Scientist: The target is a DNA binding protein from an unclassified Gordonvirus. Here are the two sequences we need.
Target: MATREVISFICDNCGEESDLKDGQILPTGWTDILFTQNGQPNEPVQACQLCTDAVAKALAERRGDIASS
Starting binder: MPRRRFKKRNPAEFGEELADEIIEIIRNPPEGLKIEFNFGSDTSGVDPYIEEMKRLFKALGHELEVRSDPGPPSENIEKFLKSIHDIIKEVAKQ

Predicted structure:
Amino acid sequence: MATREVISFICDNCGEESDLKDGQILPTGWTDILFTQNGQPNEPVQACQLCTDAVAKALAERRGDIASS
Amino acid sequence: MPRRRFKKRNPAEFGEELADEIIEIIRNPPEGLKIEFNFGSDTSGVDPYIEEMKRLFKALGHELEVRSDPGPPSENIEKFLKSIHDIIKEVAKQ
Repeated sequence: MATREVISFICDNCGEESDLKDGQILPTGWTDILFTQNGQPNEPVQACQLCTDAVAKALAERRGDIASS
Repeated sequence: MPRRRFKKRNPAEFGEELADEIIEIIRNPPEGLKIEFNFGSDTSGVDPYIEEMKRLFKALGHELEVRSDPGPPSENIEKFLKSIHDIIKEVAKQ
């Protein structure tokens, strides 16, 4: 029985799993965000396509609110 | 920022929380902030927005990196980046 390595990403919110295809840095439609302060990286936030869409929507709503004030 | 432990949360609640966290850190950045956005999408359609964001962040003493994949673009990821751009630009007006 042979084994093979498959790189899989797991959404930090919902636990959705997706295998990484050759030549990709992330599964299609996913997002990964890393914050670093003075050279000290925080743990990244990985989000699947559905959760990424939700962040995009929330950012767009808040951009409108900030521009109105 | 420490990873939150969760199971099967509503995506809308996650989106609200993460959006608020991103905006807060942009509005009140710690010294030497670097943000790396990585997307599973082609983002070439918003390259001018990305370049302006990088320039503005650098002028404030911070760094922004955006990495993307070859492949189909995503309307929502482009909206994500345009929204971040507008937020950074508004903050830079202060």
Nothing here has been tested at the bench: the structures and every effect on binding are a model's predictions.

Scientist: The first mutant carries three mutations: Ala12→Ile and Ile25→Phe in helix 1, and Asp86→Asn in helix 3. What do the old residues do?

Colleague: Ala12 only grazes the target's Ala54. Ile25 lies against target Phe35, and Asp86 forms a salt bridge with target Arg63. With all three changed, predicted affinity holds steady, so the starting design stays the best. Phe25 still rests on Phe35, one hydrophobic side chain standing in for another. Asn86 touches Arg63 but, having no charge, loses the salt bridge. Ile12 gains nothing new.

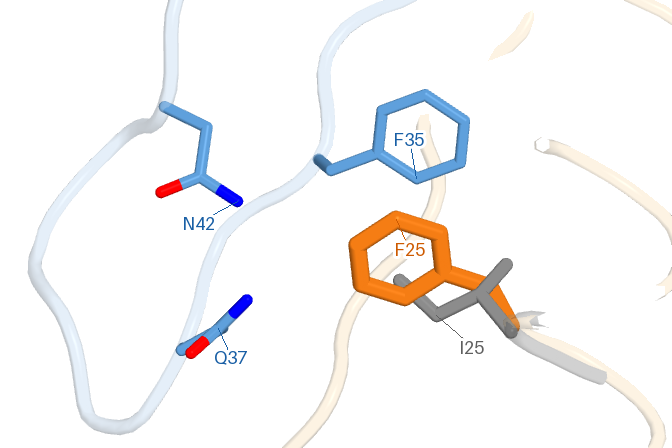
Ile25→Phe beside target residues Phe35, Gln37 and Asn42, with the old side chain in gray, the new one in orange and the target in blue. Throughout, dashed lines are the polar contacts of just the one model drawn; some don't hold up in repeat predictions, and the text doesn't count them.

Scientist: Next, two helix 1 mutations on the starting design: Glu16→Leu and Leu18→Phe. Glu16 has a salt bridge with target Arg62 but sits near the like-charged Glu61, and Leu18 touches target Val55. Does the pair matter?

Colleague: Not noticeably; the model rates this mutant level with its parent, and neither mutation is kept. Phe18 reaches further, to target Ile33, Phe35, Val45 and Val55, while Leu16 has only slight contact with the target. Perhaps the larger hydrophobic surface at 18 offsets the lost charge pair at 16, though the two can't be separated here.

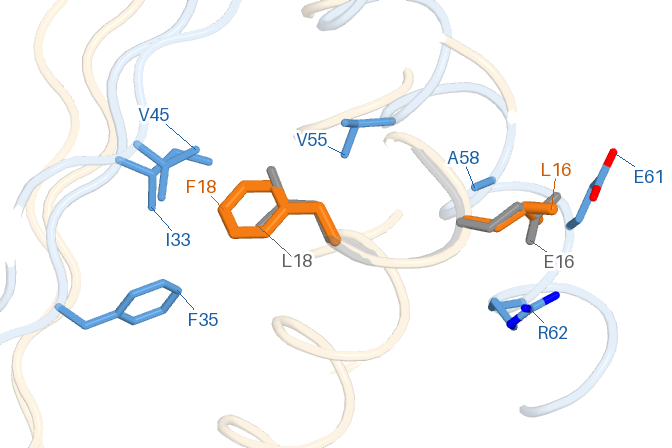
Leu18→Phe and Glu16→Leu near target residues Ile33, Phe35, Val45, Val55, Ala58, Glu61 and Arg62.

Scientist: Now Gly32→Lys, in the loop before strand 1, with Asn38→Thr in that strand. Gly32 pairs backbone to backbone with target Asn38. The binder's own Asn38 pairs the same way with target Asp32, and its side chain also hydrogen-bonds to that residue's backbone. What happens?

Colleague: This mutant is expected to be a stronger binder, so both mutations carry forward. Thr38 keeps the backbone pairing with Asp32, gives up the side-chain hydrogen bond, and rests against target Ile25 and Leu26. Lys32 keeps its backbone link to target Asn38. A likely reason is that threonine's methyl group suits those hydrophobic neighbors better than asparagine's amide, but the share owed to Lys32 is unknown.

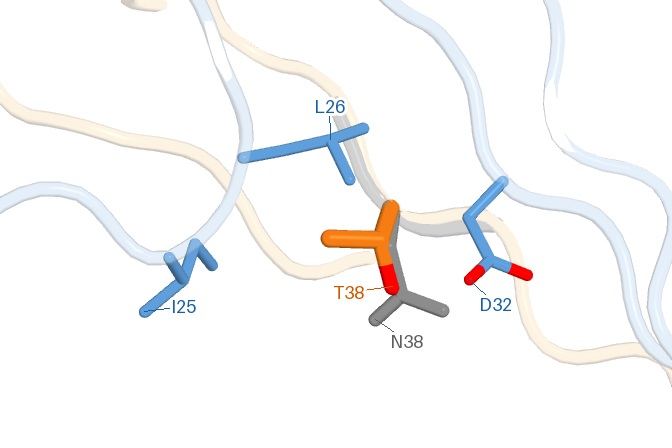
Asn38→Thr beside target residues Ile25, Leu26 and Asp32.

Scientist: On that new best, Arg9→Lys in the N-terminal loop and Ser83→Leu in helix 3. Arg9 holds target Asn13 through its backbone, and Ser83 touches target Leu59 and Arg63. How does it fare?

Colleague: Predicted affinity barely moves, and the best design so far stays as it is. Lys9 makes the same backbone hydrogen bond. Leu83 adds contact with target Ala60, but nearby Lys79 and Asp86 lose their packing against Ala60 and Arg63, so the extra bulk seems to bring no net gain.

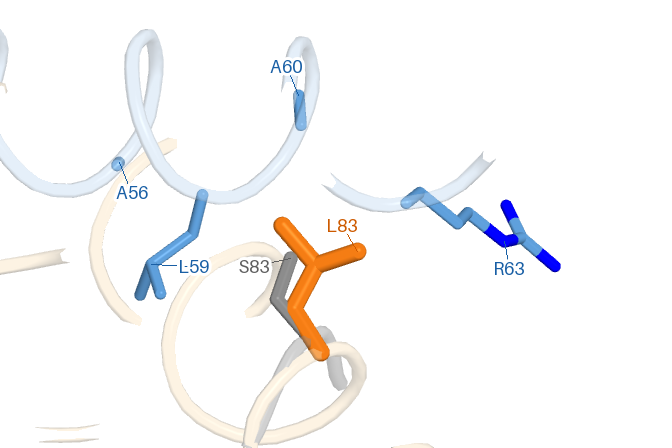
Ser83→Leu near target residues Ala56, Leu59, Ala60 and Arg63.

Scientist: Three mutations next: Glu16→Gln in helix 1, and Arg67→Met and Asp69→Ser in strand 2. Glu16 lies against target Arg62, and Arg67 grazes target Ile25. Asp69 touches Gln24 and Ile25 and hydrogen-bonds to the backbone of Ile25 and Leu26, all on the target. Which way does it go?

Colleague: Neither way, by the model; the parent remains in place. Gln16 hydrogen-bonds to Arg62, and Met67 settles on Ile25. Ser69 keeps only the hydrogen bond to Ile25's backbone. The shorter serine reaches less of the target, and the other two changes may make up for it.

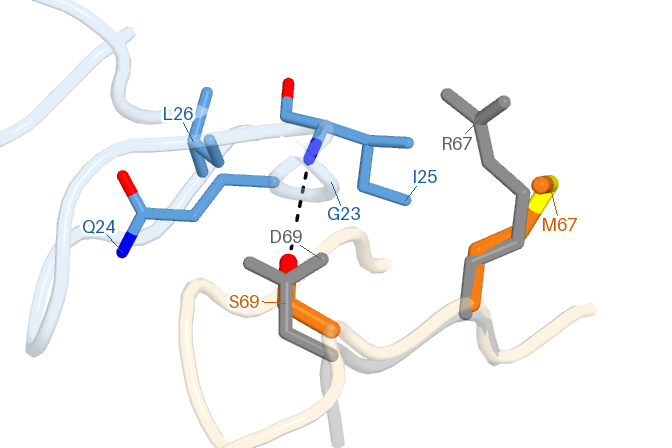
Asp69→Ser and Arg67→Met near target residues Gly23, Gln24, Ile25 and Leu26.

Scientist: What about Glu16→Ser together with Lys34→Glu? Glu16 still rests on target Arg62, and Lys34, in strand 1, pairs through its backbone with target Thr36.

Colleague: This mutant is about as likely to bind as the best design so far, and it is set aside. Ser16 has little contact left with Arg62. Glu34 keeps the backbone pairing and also touches Thr36. Reversing the charge at 34 has no visible cost, perhaps because the backbone does the main work there.

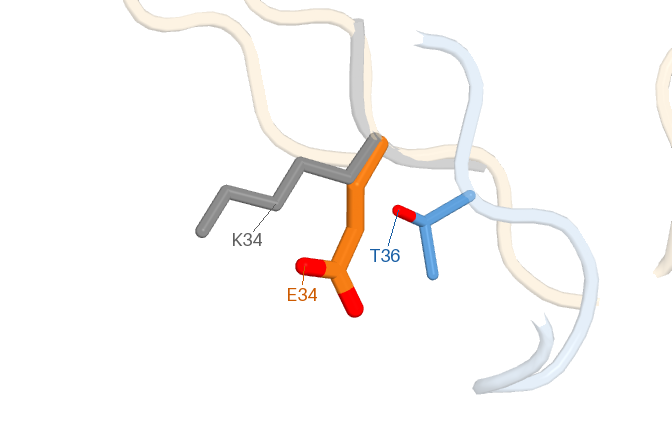
Lys34→Glu beside target residue Thr36.

Scientist: Then Ile25→Leu in helix 1, with Asn76→Ala and Lys79→Glu in helix 3. Ile25 touches target Phe35 and Gln37, Asn76 hydrogen-bonds to target Asp53, and Lys79 lies on target Ala60. What does the model say?

Colleague: It sees no real difference, so none of the three is adopted. Leu25 stays on Phe35 but leaves Gln37, and neighboring Ile22 moves onto Phe35. Ala76 still touches Asp53 but cannot form the side-chain hydrogen bond, and Glu79 keeps its contact with Ala60. The lost hydrogen bond doesn't show up as a loss in this combination.

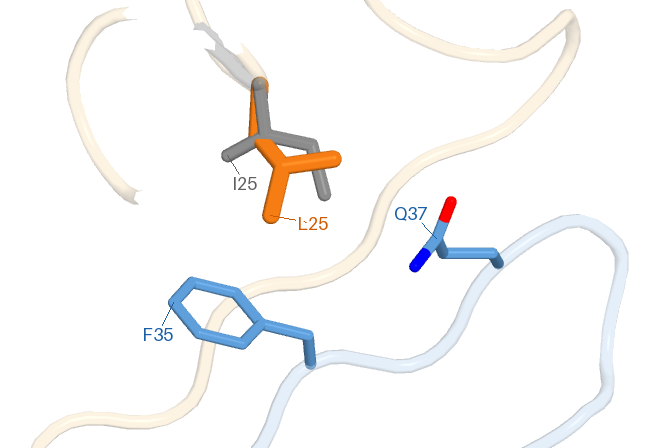
Ile25→Leu near target residues Phe35 and Gln37.

Scientist: Asp20→Ser and Lys34→Leu come next. Asp20, in helix 1, has a salt bridge with target Arg62, and Lys34 has its backbone pairing with target Thr36. Does losing two charges change anything?

Colleague: Predicted affinity is essentially unchanged, and the parent is retained. Ser20 replaces the salt bridge with a hydrogen bond to Arg62. Leu34 keeps the backbone pairing and adds contact with Thr36. Serine's polarity may be enough to keep a useful link to the arginine.

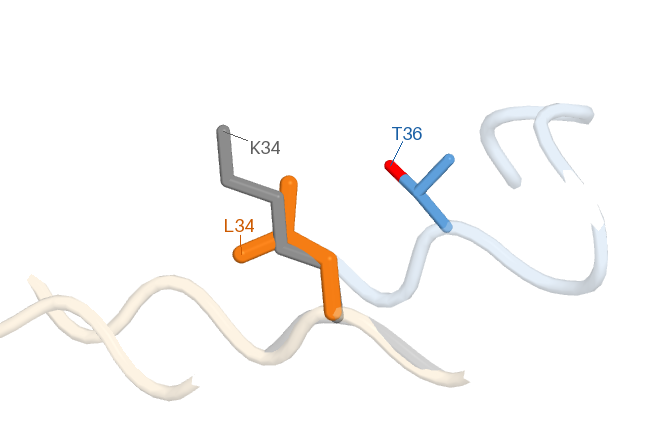
Lys34→Leu beside target residue Thr36.

Scientist: Now Leu18→Ile in helix 1 with Gly40→Leu at the end of strand 1. Leu18 touches target Ile33 and Val55. Gly40 pairs through its backbone with target Gly29 and Trp30. And the outcome?

Colleague: The mutant is expected to be a much weaker binder, so the best design so far stands. Leu40 loses both backbone pairings and touches target Thr28 instead. Asp69 also loses its contact with target Gln24 and its hydrogen bond to Leu26's backbone. Ile18 keeps only Val55. The side chain added at 40 is a plausible culprit, since glycine has none, but this mutant alone can't prove it.

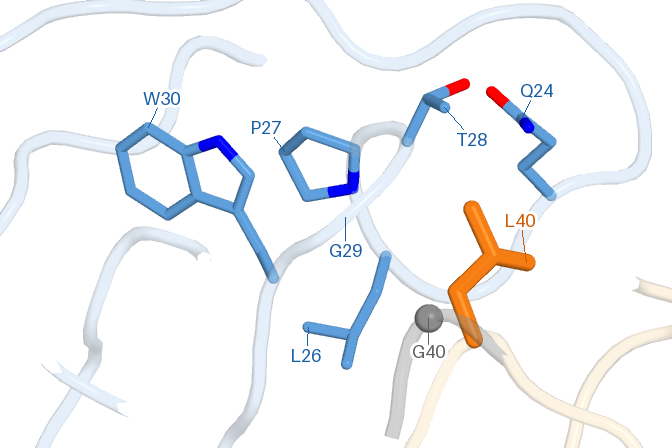
Gly40→Leu near target residues Gln24, Leu26, Pro27, Thr28, Gly29 and Trp30.

Scientist: Ala12→Leu and Leu18→Phe, both in helix 1. Ala12 grazes target Ala54, and Leu18 touches Ile33 and Val55. Where does this one land?

Colleague: Level with the best design so far, which is kept. Phe18 again spreads over target Ile33, Phe35, Val45 and Val55, while Leu12 has no more contact than alanine had. The wider contact at 18 has now failed twice to raise predicted affinity, and the contacts don't explain why.

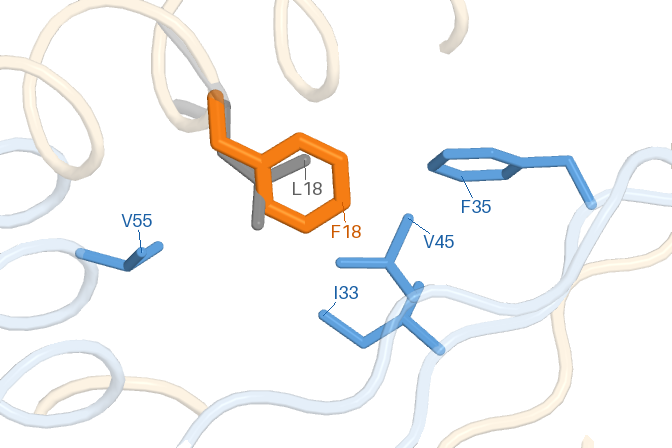
Leu18→Phe near target residues Ile33, Phe35, Val45 and Val55.

Scientist: Next are Ala19→Met in helix 1 and Leu33→Ala in strand 1. Ala19 lies on target Ala58 and Leu59, and Leu33 lightly touches target Phe35, Thr36 and Gln37. What follows?

Colleague: Predicted affinity falls, and neither mutation is kept. Met19 reaches target Arg62 but leaves Ala58, and Ala33 has only slight contact with Thr36. Pro11 also loses target Leu50, and Ile25 loses Gln37. Methionine may be too bulky where alanine sat, though the smaller residue at 33 could share the blame.

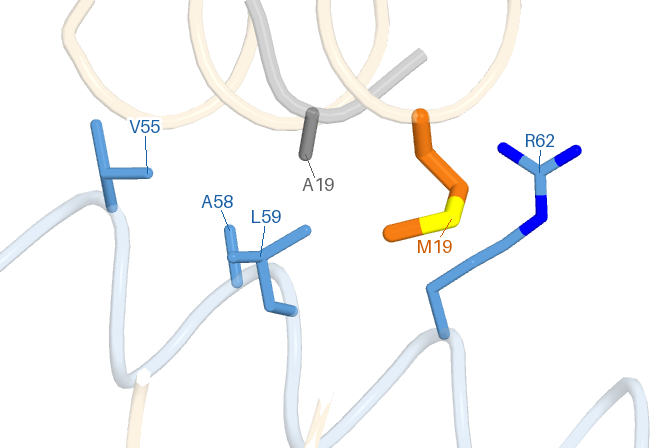
Ala19→Met near target residues Val55, Ala58, Leu59 and Arg62.

Scientist: Ile23→Leu in helix 1 with Phe39→Asp in strand 1. Ile23 touches target Leu59, Arg62 and Ile66, and Phe39 rests on target Thr31. Better or worse?

Colleague: Worse: the model makes this mutant less likely to bind, and the parent stays. Leu23 holds on to Arg62 alone. Asp39 leaves Thr31 for target Leu26, and nearby Gly40 loses its pairing with Gly29. A charged aspartate is probably a poor partner for a hydrophobic leucine, but Leu23's lost contacts may count too.

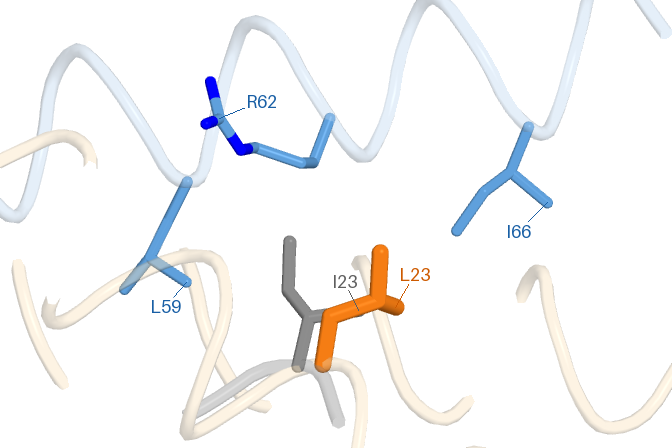
Ile23→Leu near target residues Leu59, Arg62 and Ile66.

Scientist: Arg9→Leu in the N-terminal loop and Ser68→His in strand 2. Arg9 has its backbone hydrogen bond to target Asn13, and Ser68 grazes target Ile25. Any shift?

Colleague: None worth acting on, so the best design so far remains. Leu9 keeps the backbone hydrogen bond, and His68 touches Ile25 as lightly as serine did. Since the link at 9 comes from the backbone, it plausibly survives a change of side chain.

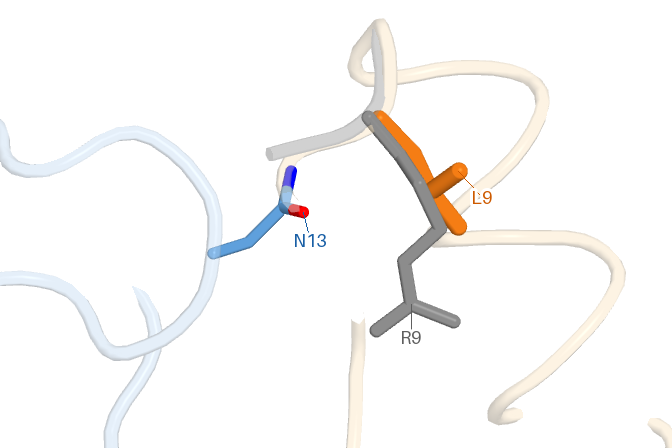
Arg9→Leu beside target residue Asn13.

Scientist: Three together: Ala19→Met in helix 1, Glu36→Gln in strand 1 and Phe80→His in helix 3. Ala19 touches target Ala58 and Leu59. Glu36 pairs through its backbone with target Leu34, and Phe80 covers target Thr31, Val55, Ala56 and Leu59. What is predicted?

Colleague: A weaker binder, so all three are dropped. His80 keeps only Leu59, and Met19 also holds just Leu59. Gln36 behaves as glutamate did. Histidine is smaller and more polar than phenylalanine, which probably suits this hydrophobic patch less well, but Met19 is present here too.

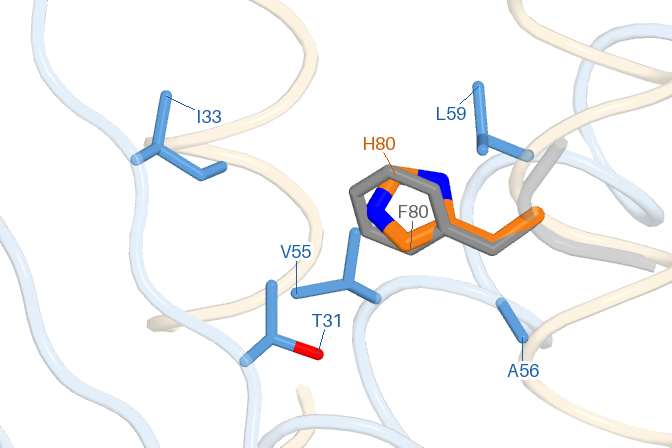
Phe80→His near target residues Thr31, Ile33, Val55, Ala56 and Leu59.

Scientist: Strand 1 takes three mutations: Ile35→Leu, Phe37→Tyr and Gly40→Asn. Ile35 touches target Phe35, Phe37 touches target Ile33, and Gly40 has its backbone pairings with Gly29 and Trp30. How does the strand cope?

Colleague: Badly, by the model: predicted affinity drops sharply, and the parent is kept. Leu35 and Tyr37 hold their old contacts. Asn40 loses both backbone pairings, though its side chain hydrogen-bonds to Leu26's backbone and it touches target Leu26, Pro27 and Thr28. As with Leu40, the pairing goes when glycine does, which makes position 40 the likely weak point.

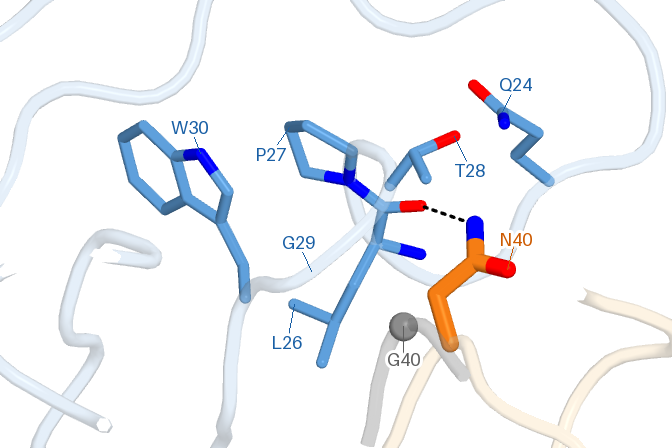
Gly40→Asn near target residues Gln24, Leu26, Pro27, Thr28, Gly29 and Trp30.

Scientist: Arg3→Leu and Lys8→Asn in the N-terminal loop, plus Leu18→Ile in helix 1. Arg3 has no lasting contact with the target, Lys8 grazes target Asn13, and Leu18 touches Ile33 and Val55. Does this one move the prediction?

Colleague: Yes, upward: it is expected to be a stronger binder, and all three mutations carry forward. Leu3 now rests on target Phe35 and Val45, and Asn8 forms a backbone hydrogen bond to Asn13. Ile18 keeps Val55 but gives up Ile33. A hydrophobic side chain meeting Phe35 and Val45 is a reasonable explanation, though the three changes were never separated.

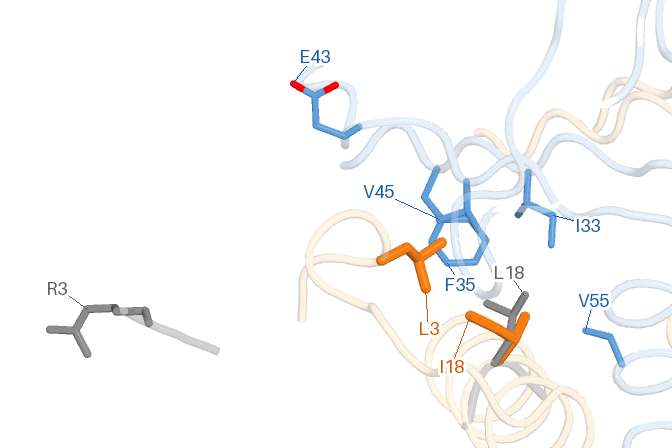
Leu18→Ile and Arg3→Leu near target residues Ile33, Phe35, Glu43, Val45 and Val55.

Scientist: On that design, Pro2→Phe in the N-terminal loop and Lys34→Arg in strand 1. Pro2 has no lasting contact with the target, and Lys34 has its backbone pairing with Thr36. What changes?

Colleague: Very little; predicted affinity stays flat, and the mutant is not adopted. Phe2 finds no steady partner either, and Arg34 keeps both the positive charge and the backbone pairing.

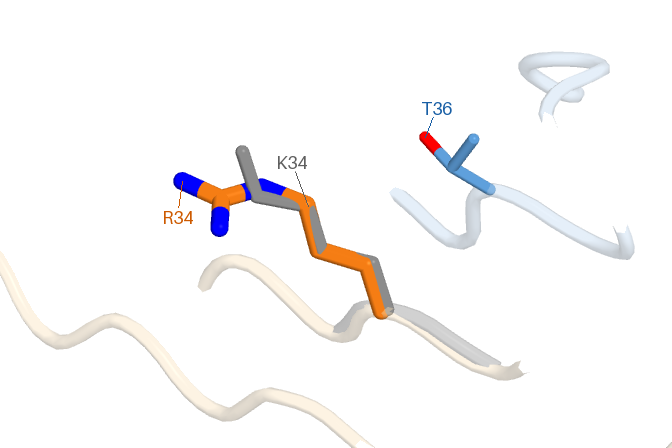
Lys34→Arg beside target residue Thr36.

Scientist: So which design finishes on top?

Colleague: The one with Arg3→Leu, Lys8→Asn, Leu18→Ile, Gly32→Lys and Asn38→Thr. It is predicted to bind far better than the starting design.
Final binder: MPLRRFKNRNPAEFGEEIADEIIEIIRNPPEKLKIEFTFGSDTSGVDPYIEEMKRLFKALGHELEVRSDPGPPSENIEKFLKSIHDIIKEVAKQ

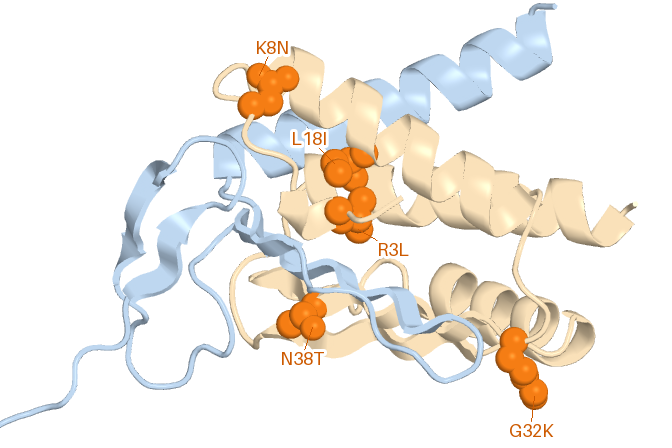
The whole final complex, with the target in pale blue, the binder in pale orange and the side chains that differ from the start as orange spheres.

Scientist: What does this target want from a binder?

Colleague: The predictions favor a strand 1 that pairs by backbone with the target's strand from Gly29 to Thr36. Gly40 looks most worth keeping: both replacements came with a sharp predicted loss, albeit alongside other mutations. At 34, where the backbone does the pairing, Lys, Glu, Leu and Arg all come out level.

Scientist: And the side chains?

Colleague: Hydrophobic ones suit the patch around target Phe35, Val45, Val55 and Leu59. Leu3 belongs to a winning combination, and Ile, Leu and Phe are interchangeable at 25. At 18, Leu and Phe come out level, while Ile appears in both a stronger and a much weaker mutant, so its own effect is open. Keeping Phe80 and Phe39 aromatic and Ala19 small looks wise, since their replacements appear only in weaker mutants, always in company. Thr38 beside Ile25 and Leu26 is favored, with Lys32 sharing the credit.

Scientist: What about charge?

Colleague: Acidic residues at 20 and 86 can pair with target Arg62 and Arg63, but mutants lacking one or the other hold level, so neither salt bridge looks essential. Position 16 tolerates Leu, Gln and Ser. What the predictions advise against is a side chain at 40, bulk at 19, and a charged or more polar residue in place of the aromatics at 39 and 80.